The target is a dTTP/UTP pyrophosphatase from Flavobacteriales, possibly just one domain of the protein. The site combines helical surface with a short strand and a neighbouring loop, and the design facing it is an 85-residue minibinder.

Target sequence: MTFENRLKPYKIILGSKSPRRKYLLEELGIKFEIRTVDCEELFPANLKPSDVAQYLAKLKAEAQRSNLQKNEILITADTVVDVDEMIMNKPADRNEAYDMLKKLSGRNHYVHTGICISSWEKQADFCETTKVTFHDLTDEEIYQYIDRCQPFDKAGSYGIQEWMGYAGMKKVDGDFFSVMGLPLQLLYRQLNRFIDGAE

Starting binder: MEYDYVLEVLDDDGDLRDRARDRFRSRARDADELIREAAALALRLARELGYDNVSAVAAAPDEDGRGAHLAFDLKDGFAVLFLRA

This is the structural model for those sequences.
Amino acid sequence: MTFENRLKPYKIILGSKSPRRKYLLEELGIKFEIRTVDCEELFPANLKPSDVAQYLAKLKAEAQRSNLQKNEILITADTVVDVDEMIMNKPADRNEAYDMLKKLSGRNHYVHTGICISSWEKQADFCETTKVTFHDLTDEEIYQYIDRCQPFDKAGSYGIQEWMGYAGMKKVDGDFFSVMGLPLQLLYRQLNRFIDGAE
Amino acid sequence: MEYDYVLEVLDDDGDLRDRARDRFRSRARDADELIREAAALALRLARELGYDNVSAVAAAPDEDGRGAHLAFDLKDGFAVLFLRA
Repeated sequence: MTFENRLKPYKIILGSKSPRRKYLLEELGIKFEIRTVDCEELFPANLKPSDVAQYLAKLKAEAQRSNLQKNEILITADTVVDVDEMIMNKPADRNEAYDMLKKLSGRNHYVHTGICISSWEKQADFCETTKVTFHDLTDEEIYQYIDRCQPFDKAGSYGIQEWMGYAGMKKVDGDFFSVMGLPLQLLYRQLNRFIDGAE
Repeated sequence: MEYDYVLEVLDDDGDLRDRARDRFRSRARDADELIREAAALALRLARELGYDNVSAVAAAPDEDGRGAHLAFDLKDGFAVLFLRA
């Protein structure tokens, strides 16, 4: 039985407005509807970064889970960037942006993408962690990135994930799609398990 | 070596805006060199299609060594380049 046929009894809901996540879920061959609800993305300060991604994906799910119909399956996601076991915050000004990119240049960091799959009756959540390395950055490249991405504008035009994309190509050790916003291979396996009732 | 490529450009809603496909000849000696050539190709193609402010986001060689995936940001969307020998 094909993956598509196994999903036919269900209406899949993507709980994200991310155009990358939409594209990626379409690449998995899933028919779905986009449905989001505003939610405050607050989390306990003592969580490690991978737990934060997973927690926020679940928090987004809880914001709309009570409105799910019986045949609906909701997928929510969140992505955080982890440098030295700390979540990378948005820089406040140009000097801070430069310092952050200078520290990231030629170094490893981790991208954690948390996923939560929810139905009326049950829920499963998980996180994919992918190691990423910046290529060495020249000062010219750093300033070009700062000027292009304008990391101080919080109107949804800048996130650390988008900002790191402006920093040049990164070597990805693990799931390329998770870095884009959705760990397709892991999501495929977890959806199959969710439908089968396995966990 | 010759690679088939597909560049897909998507808007801020994640909908397809443009697609370019052709072949590209590479003399790259390793995956890093191939990825740099592929990024340069994508920048050229995006410019020819009328897109500015193209930046690489991530790149990974395929596990079998016969291709690569690259992702890019645009001013009003993003792009993905698939490269396969």

Every structure and binding outcome here is computed from a model, and none is measured. A script picks the mutations, and each step is compared with the best design so far, the incumbent. Mutations carry forward only if they beat it. Mutated residues are always the binder's, and the partners they touch are the target's.

Q: I35, on the binder's helix, packs against M169. Is I35Q predicted to weaken or strengthen the grip?

A: Weaken it. Q35 finds no steady partner, and despite new packing elsewhere, binder A56 loses M169 and A59 loses its backbone hydrogen bond to K170. A polar amide probably suits the greasy methionine less well.

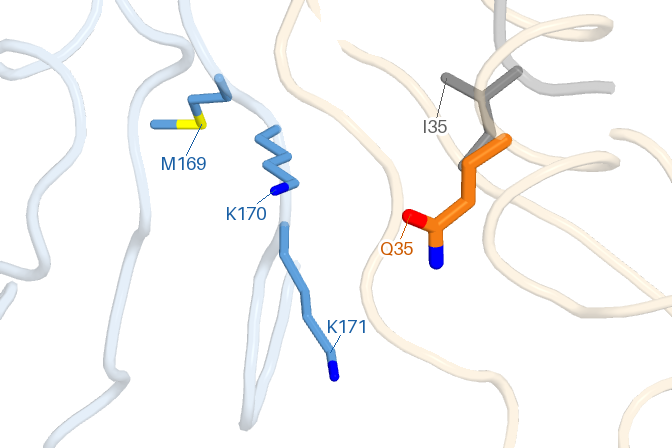
I35Q near target M169, K170 and K171, with the old side chain gray, the new one orange and target residues blue. The close-ups each come from a single predicted structure, whose polar contacts are dashed; a bond that most other predictions lack is treated as absent in the text.

Q: H69, on strand 4, rests on F176 and F177. What happens to predicted binding with H69Q?

A: It improves, and H69Q joins the incumbent. Q69 keeps F176, while binder F82 picks up F177. The flexible glutamine may leave room for that aromatic pairing.

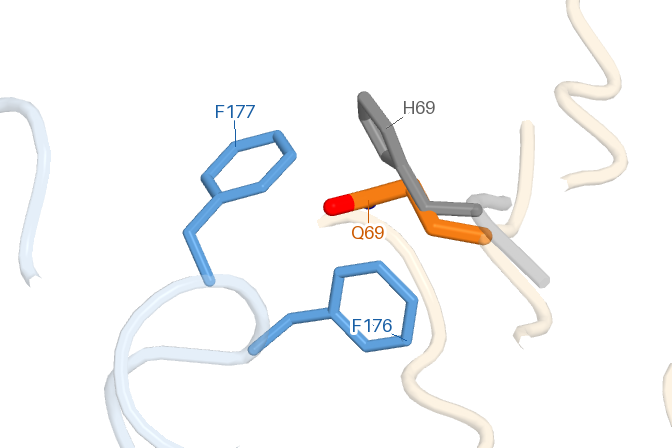
H69Q beside target F176 and F177.

Q: A71, also on strand 4, packs against F176 and M180. Would skipping A71E mean missing a better predicted binder?

A: No, modelled binding declines sharply. This variant cannot be placed on the target with confidence, so there are no contacts to explain why.

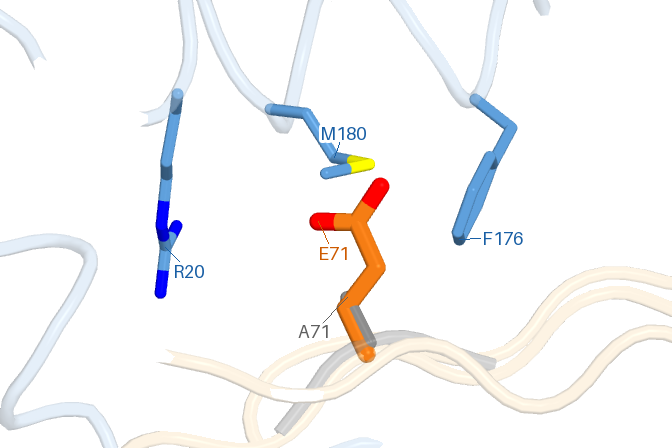
A71E overlaid on the earlier pose, with target R20, F176 and M180.

Q: P61, on strand 3, has no consistent partner. Does P61K loosen or tighten the modelled grip?

A: It loosens it greatly, leaving no reliable pose. Proline restricts the backbone, so it may help shape the binder without touching the target.

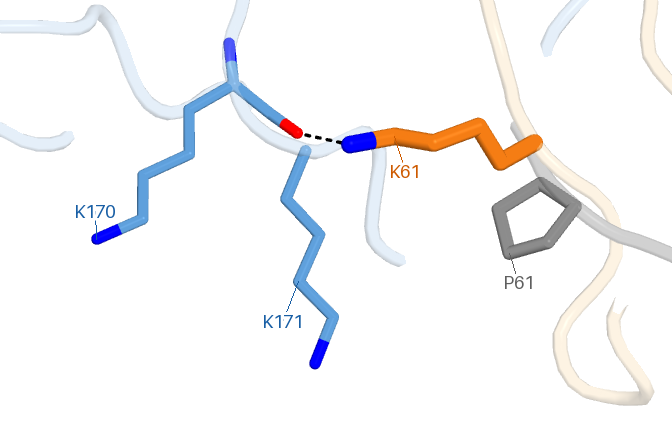
P61K near target K170 and K171.

Q: A59, on strand 3, makes a backbone hydrogen bond with V172. What is A59L expected to do to binding?

A: It gets much weaker. L59 packs on V172 and F176, but the backbone bond goes, as does binder V80's contact with M180. The extra bulk probably disturbs the pairing of binder and target strands.

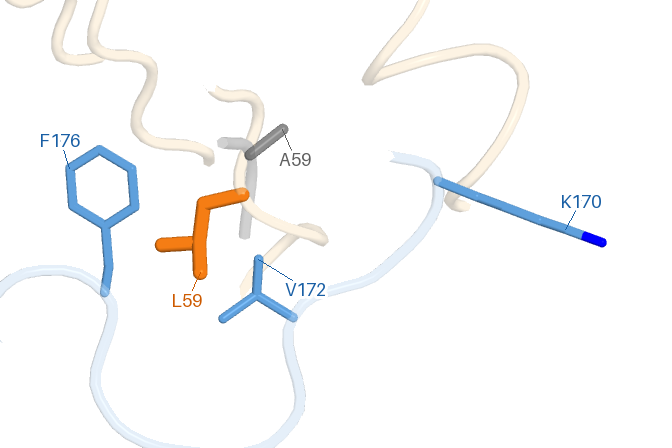
A59L with target K170, V172 and F176.

Q: F72, on strand 4, only grazes R20. Would leaving out F72Q cost us a better predicted binder?

A: No, computed binding falls steeply, and no dependable pose emerges. With so little target contact, the phenylalanine may be needed for the binder's own core.

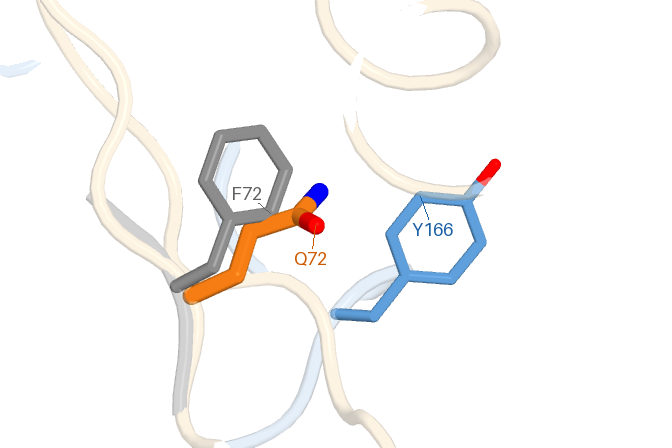
F72Q overlaid on the earlier pose, with target Y166.

Q: Back to A71, against F176 and M180. Does A71S weaken or strengthen the predicted hold?

A: It weakens it a great deal. Serine touches the same residues, but the binder shifts position. A short polar side chain may sit poorly here, though the contacts alone don't account for the drop.

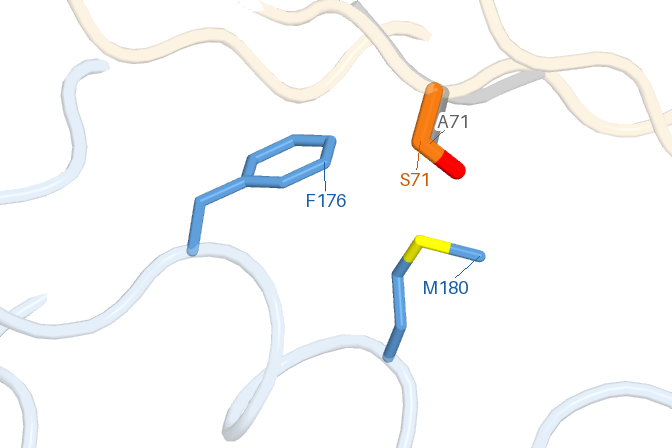
A71S against target F176 and M180.

Q: A60, on strand 3, leans on F176. How does modelled binding respond to A60D?

A: It gets weaker. D60 still touches F176, but it probably pays for putting a larger, charged group against a nonpolar ring.

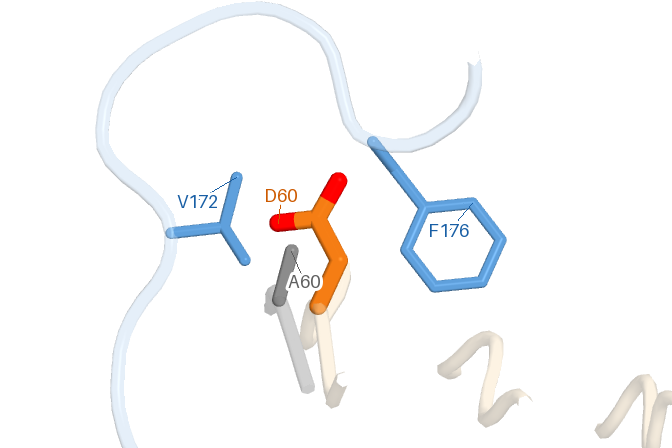
A60D beside target V172 and F176.

Q: F78, on strand 5, nestles among P19, R20, Y23 and M180. Would passing over F78H mean missing a better predicted binder?

A: No, it is expected to bind far worse, and its placement is uncertain. Histidine is smaller and more polar, so it likely fills this largely hydrophobic patch poorly.

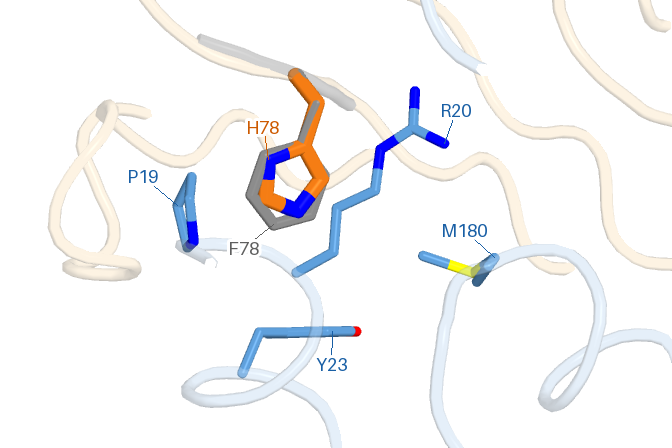
F78H overlaid on the earlier pose, with target P19, R20, Y23 and M180.

Q: L10, on strand 1, packs against Y23, and loop residue D15 forms a salt bridge with K22. Do L10V and D15N together loosen or tighten the predicted grip?

A: They tighten it, and both enter the incumbent. V10 stays on Y23, N15 hydrogen-bonds to K22, and the backbone bond to K22 passes from binder D13 to G14. Removing a charge that started out near the target's E26 may help, but neither mutation can be credited alone.

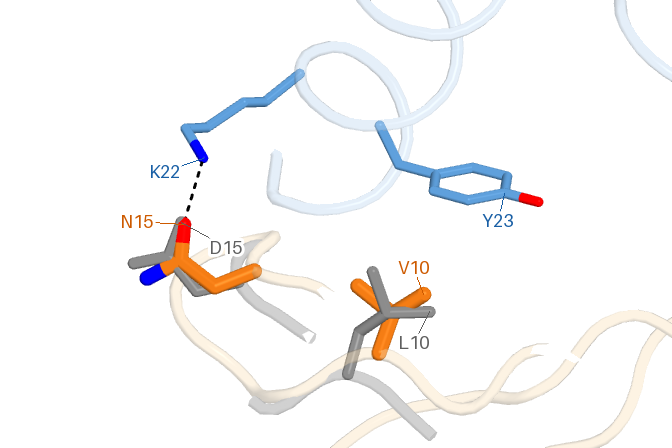
L10V and D15N with target K22 and Y23.

Q: A60 still lies against F176. What happens to computed binding with A60I?

A: It gets far weaker. I60 reaches both V172 and F176, but binder A59 loses its backbone bond to V172, and A71 trades M180 for Y166. Since aspartate also does worse here, space may be the limit.

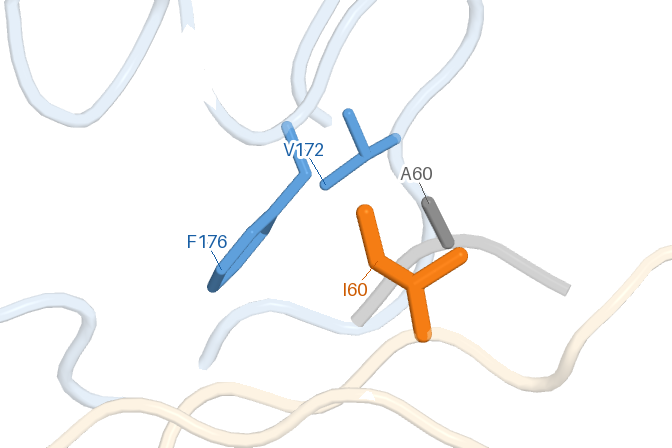
A60I against target V172 and F176.

Q: L70, on strand 4, just brushes F176. Would omitting L70I mean overlooking a better predicted binder?

A: No, modelled binding declines. I70 makes the same glancing contact, but its neighbour A71 loses M180. Branching closer to the backbone may nudge the strand.

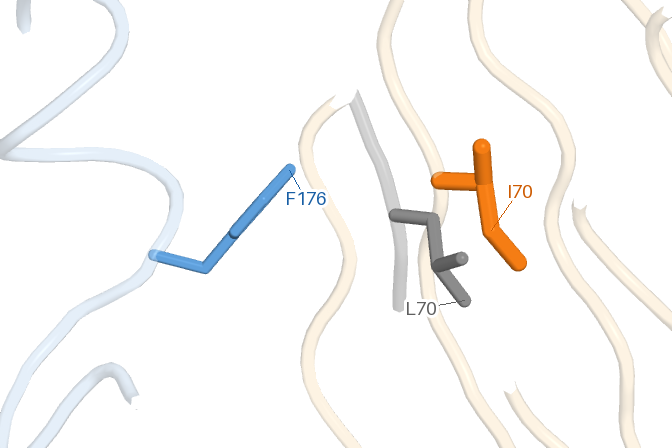
L70I near target F176.

Q: S55, on strand 3, hydrogen-bonds to R148. Is S55D expected to weaken or strengthen the grip?

A: Weaken it. D55 forms a salt bridge with R148, but binder A71 again loses M180. The charge pair may not make up for the lost packing.

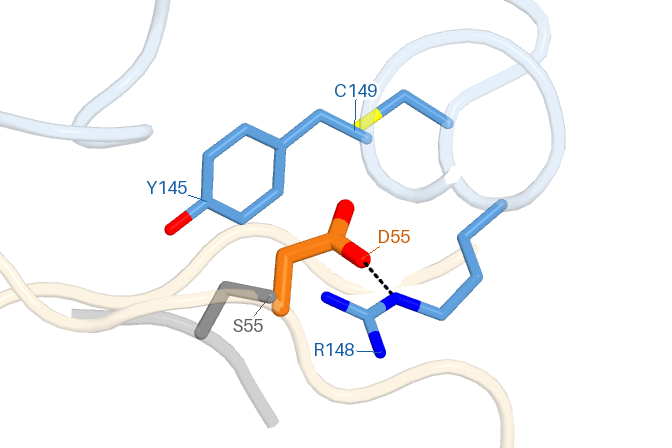
S55D with target Y145, R148 and C149.

Q: N53, in a loop, makes only slight contact with R148. What does N53G do to predicted binding?

A: Nothing really, so the incumbent stays. G53 gains a backbone hydrogen bond to R148, perhaps offset by a floppier loop.

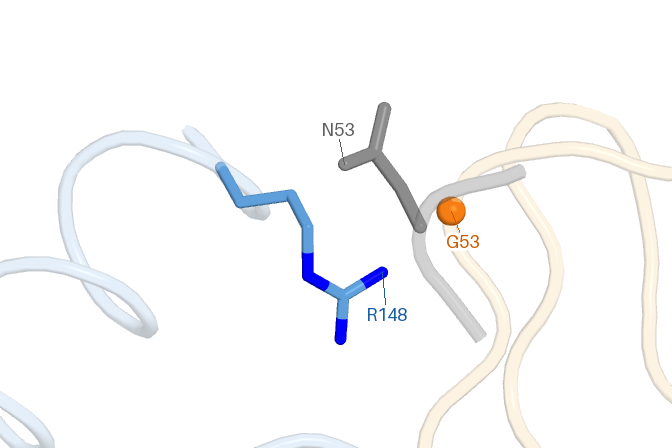
N53G beside target R148.

Q: A60 packs on F176, and L70 skims the same ring. Would skipping A60E with L70A mean missing a better predicted binder?

A: No, computed binding drops sharply. Both positions keep those contacts, but the binder shifts, losing A59's backbone bond to V172 and V80's packing on M180. Binder D73 also meets the target's like-charged E162. Crowding at position 60 would fit the earlier steps, though the two mutations can't be separated.

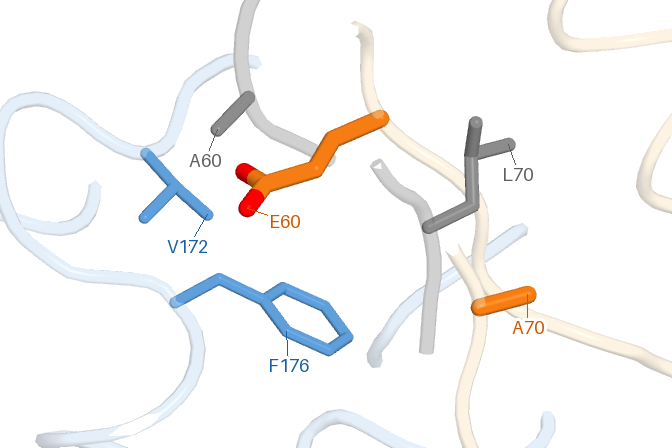
A60E and L70A with target V172 and F176.

Q: A71 sits on F176 and M180 in an incumbent that now includes L10V and D15N. Does A71E weaken or strengthen the modelled grip here?

A: It strengthens it, and the mutation is kept. E71 retains both contacts, and it packs against R20 and forms a salt bridge with it. Binder I35 and A59 also gain packing on M169. Glutamate seems long enough to cross the nonpolar patch and reach the arginine, which serine cannot do. The contacts don't explain why the same mutation fares so badly without L10V and D15N, so the gain may depend on context.

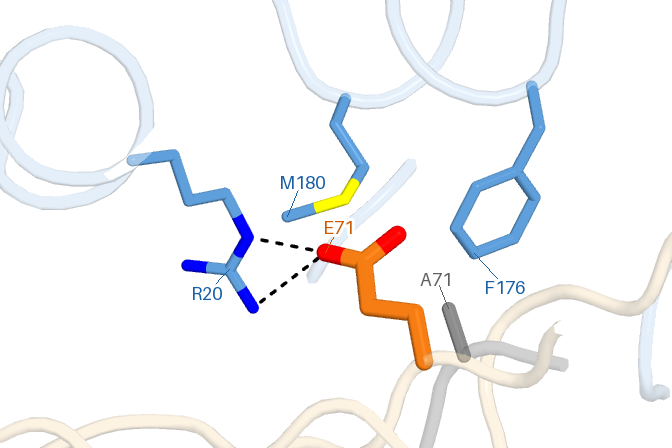
A71E with target R20, F176 and M180.

Q: E8, on strand 1, hydrogen-bonds to Y23 near the like-charged E27, while loop residue K75 has no lasting partner. What happens to predicted binding with E8H and K75A?

A: It gets much weaker, with no trustworthy pose. The bond to Y23 may matter more than the nearby repulsion, but either mutation could be responsible.

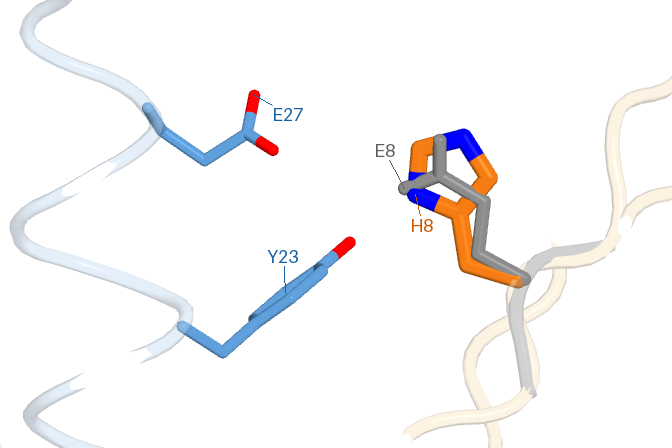
E8H overlaid on the earlier pose, with target Y23 and E27.

Q: M1, at the start of strand 1, has no steady partner, and loop residue D13 lightly touches P19 and K22. Would leaving out M1R with D13E cost us a better predicted binder?

A: No, modelled binding falls a long way, and the binder has no convincing placement. Such faint original contacts offer no explanation.

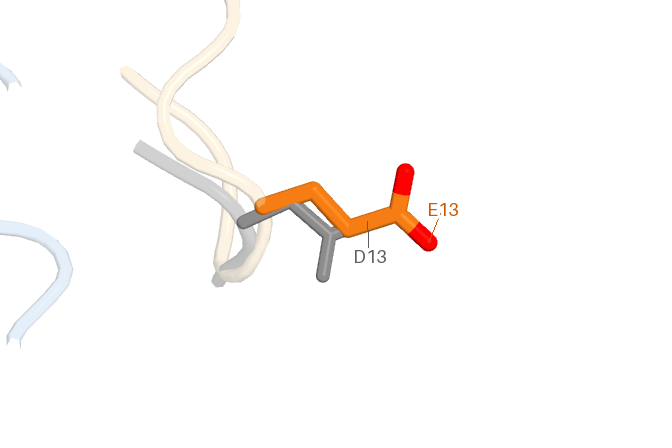
D13E overlaid on the earlier pose, with no target residue close enough to draw.

The best design carries L10V, D15N, H69Q and A71E. It is predicted to bind far better than the start, with a confidently modelled interface.

Final binder: MEYDYVLEVVDDDGNLRDRARDRFRSRARDADELIREAAALALRLARELGYDNVSAVAAAPDEDGRGAQLEFDLKDGFAVLFLRA

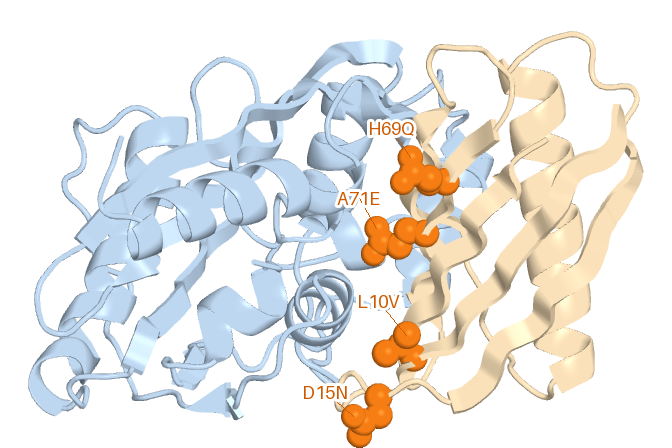
The final complex, with the target pale blue, the binder pale orange and side chains that differ from the start as orange spheres.

So what does this target want? The predictions favor a binder strand that pairs, backbone to backbone, with the target's K170 and V172, here through V57 and A59. They favor small side chains at binder positions 59 and 60, and a hydrophobic one at 35 against the target's M169.

Across the sheet, they favor nonpolar cover for the target's Y23, F177 and M180, supplied by V10, F78, V80 and F82, with glutamine at 69 against F176. Polar partners complete the modelled interface: binder E71 and D73 pair with R20, D32 with K171, N15 with K22, S55 with R148 and E8 with Y23. The benefit of E71 appears only alongside V10 and N15.

The predictions argue against bulk at binder positions 59 and 60, charge at 60, serine at 71, and polar replacements for I35 or F78. They also favor leaving P61, L70 and F72 alone, however little these touch the target. A new contact tends not to pay when it costs the strand pairing or the packing on the target's M180.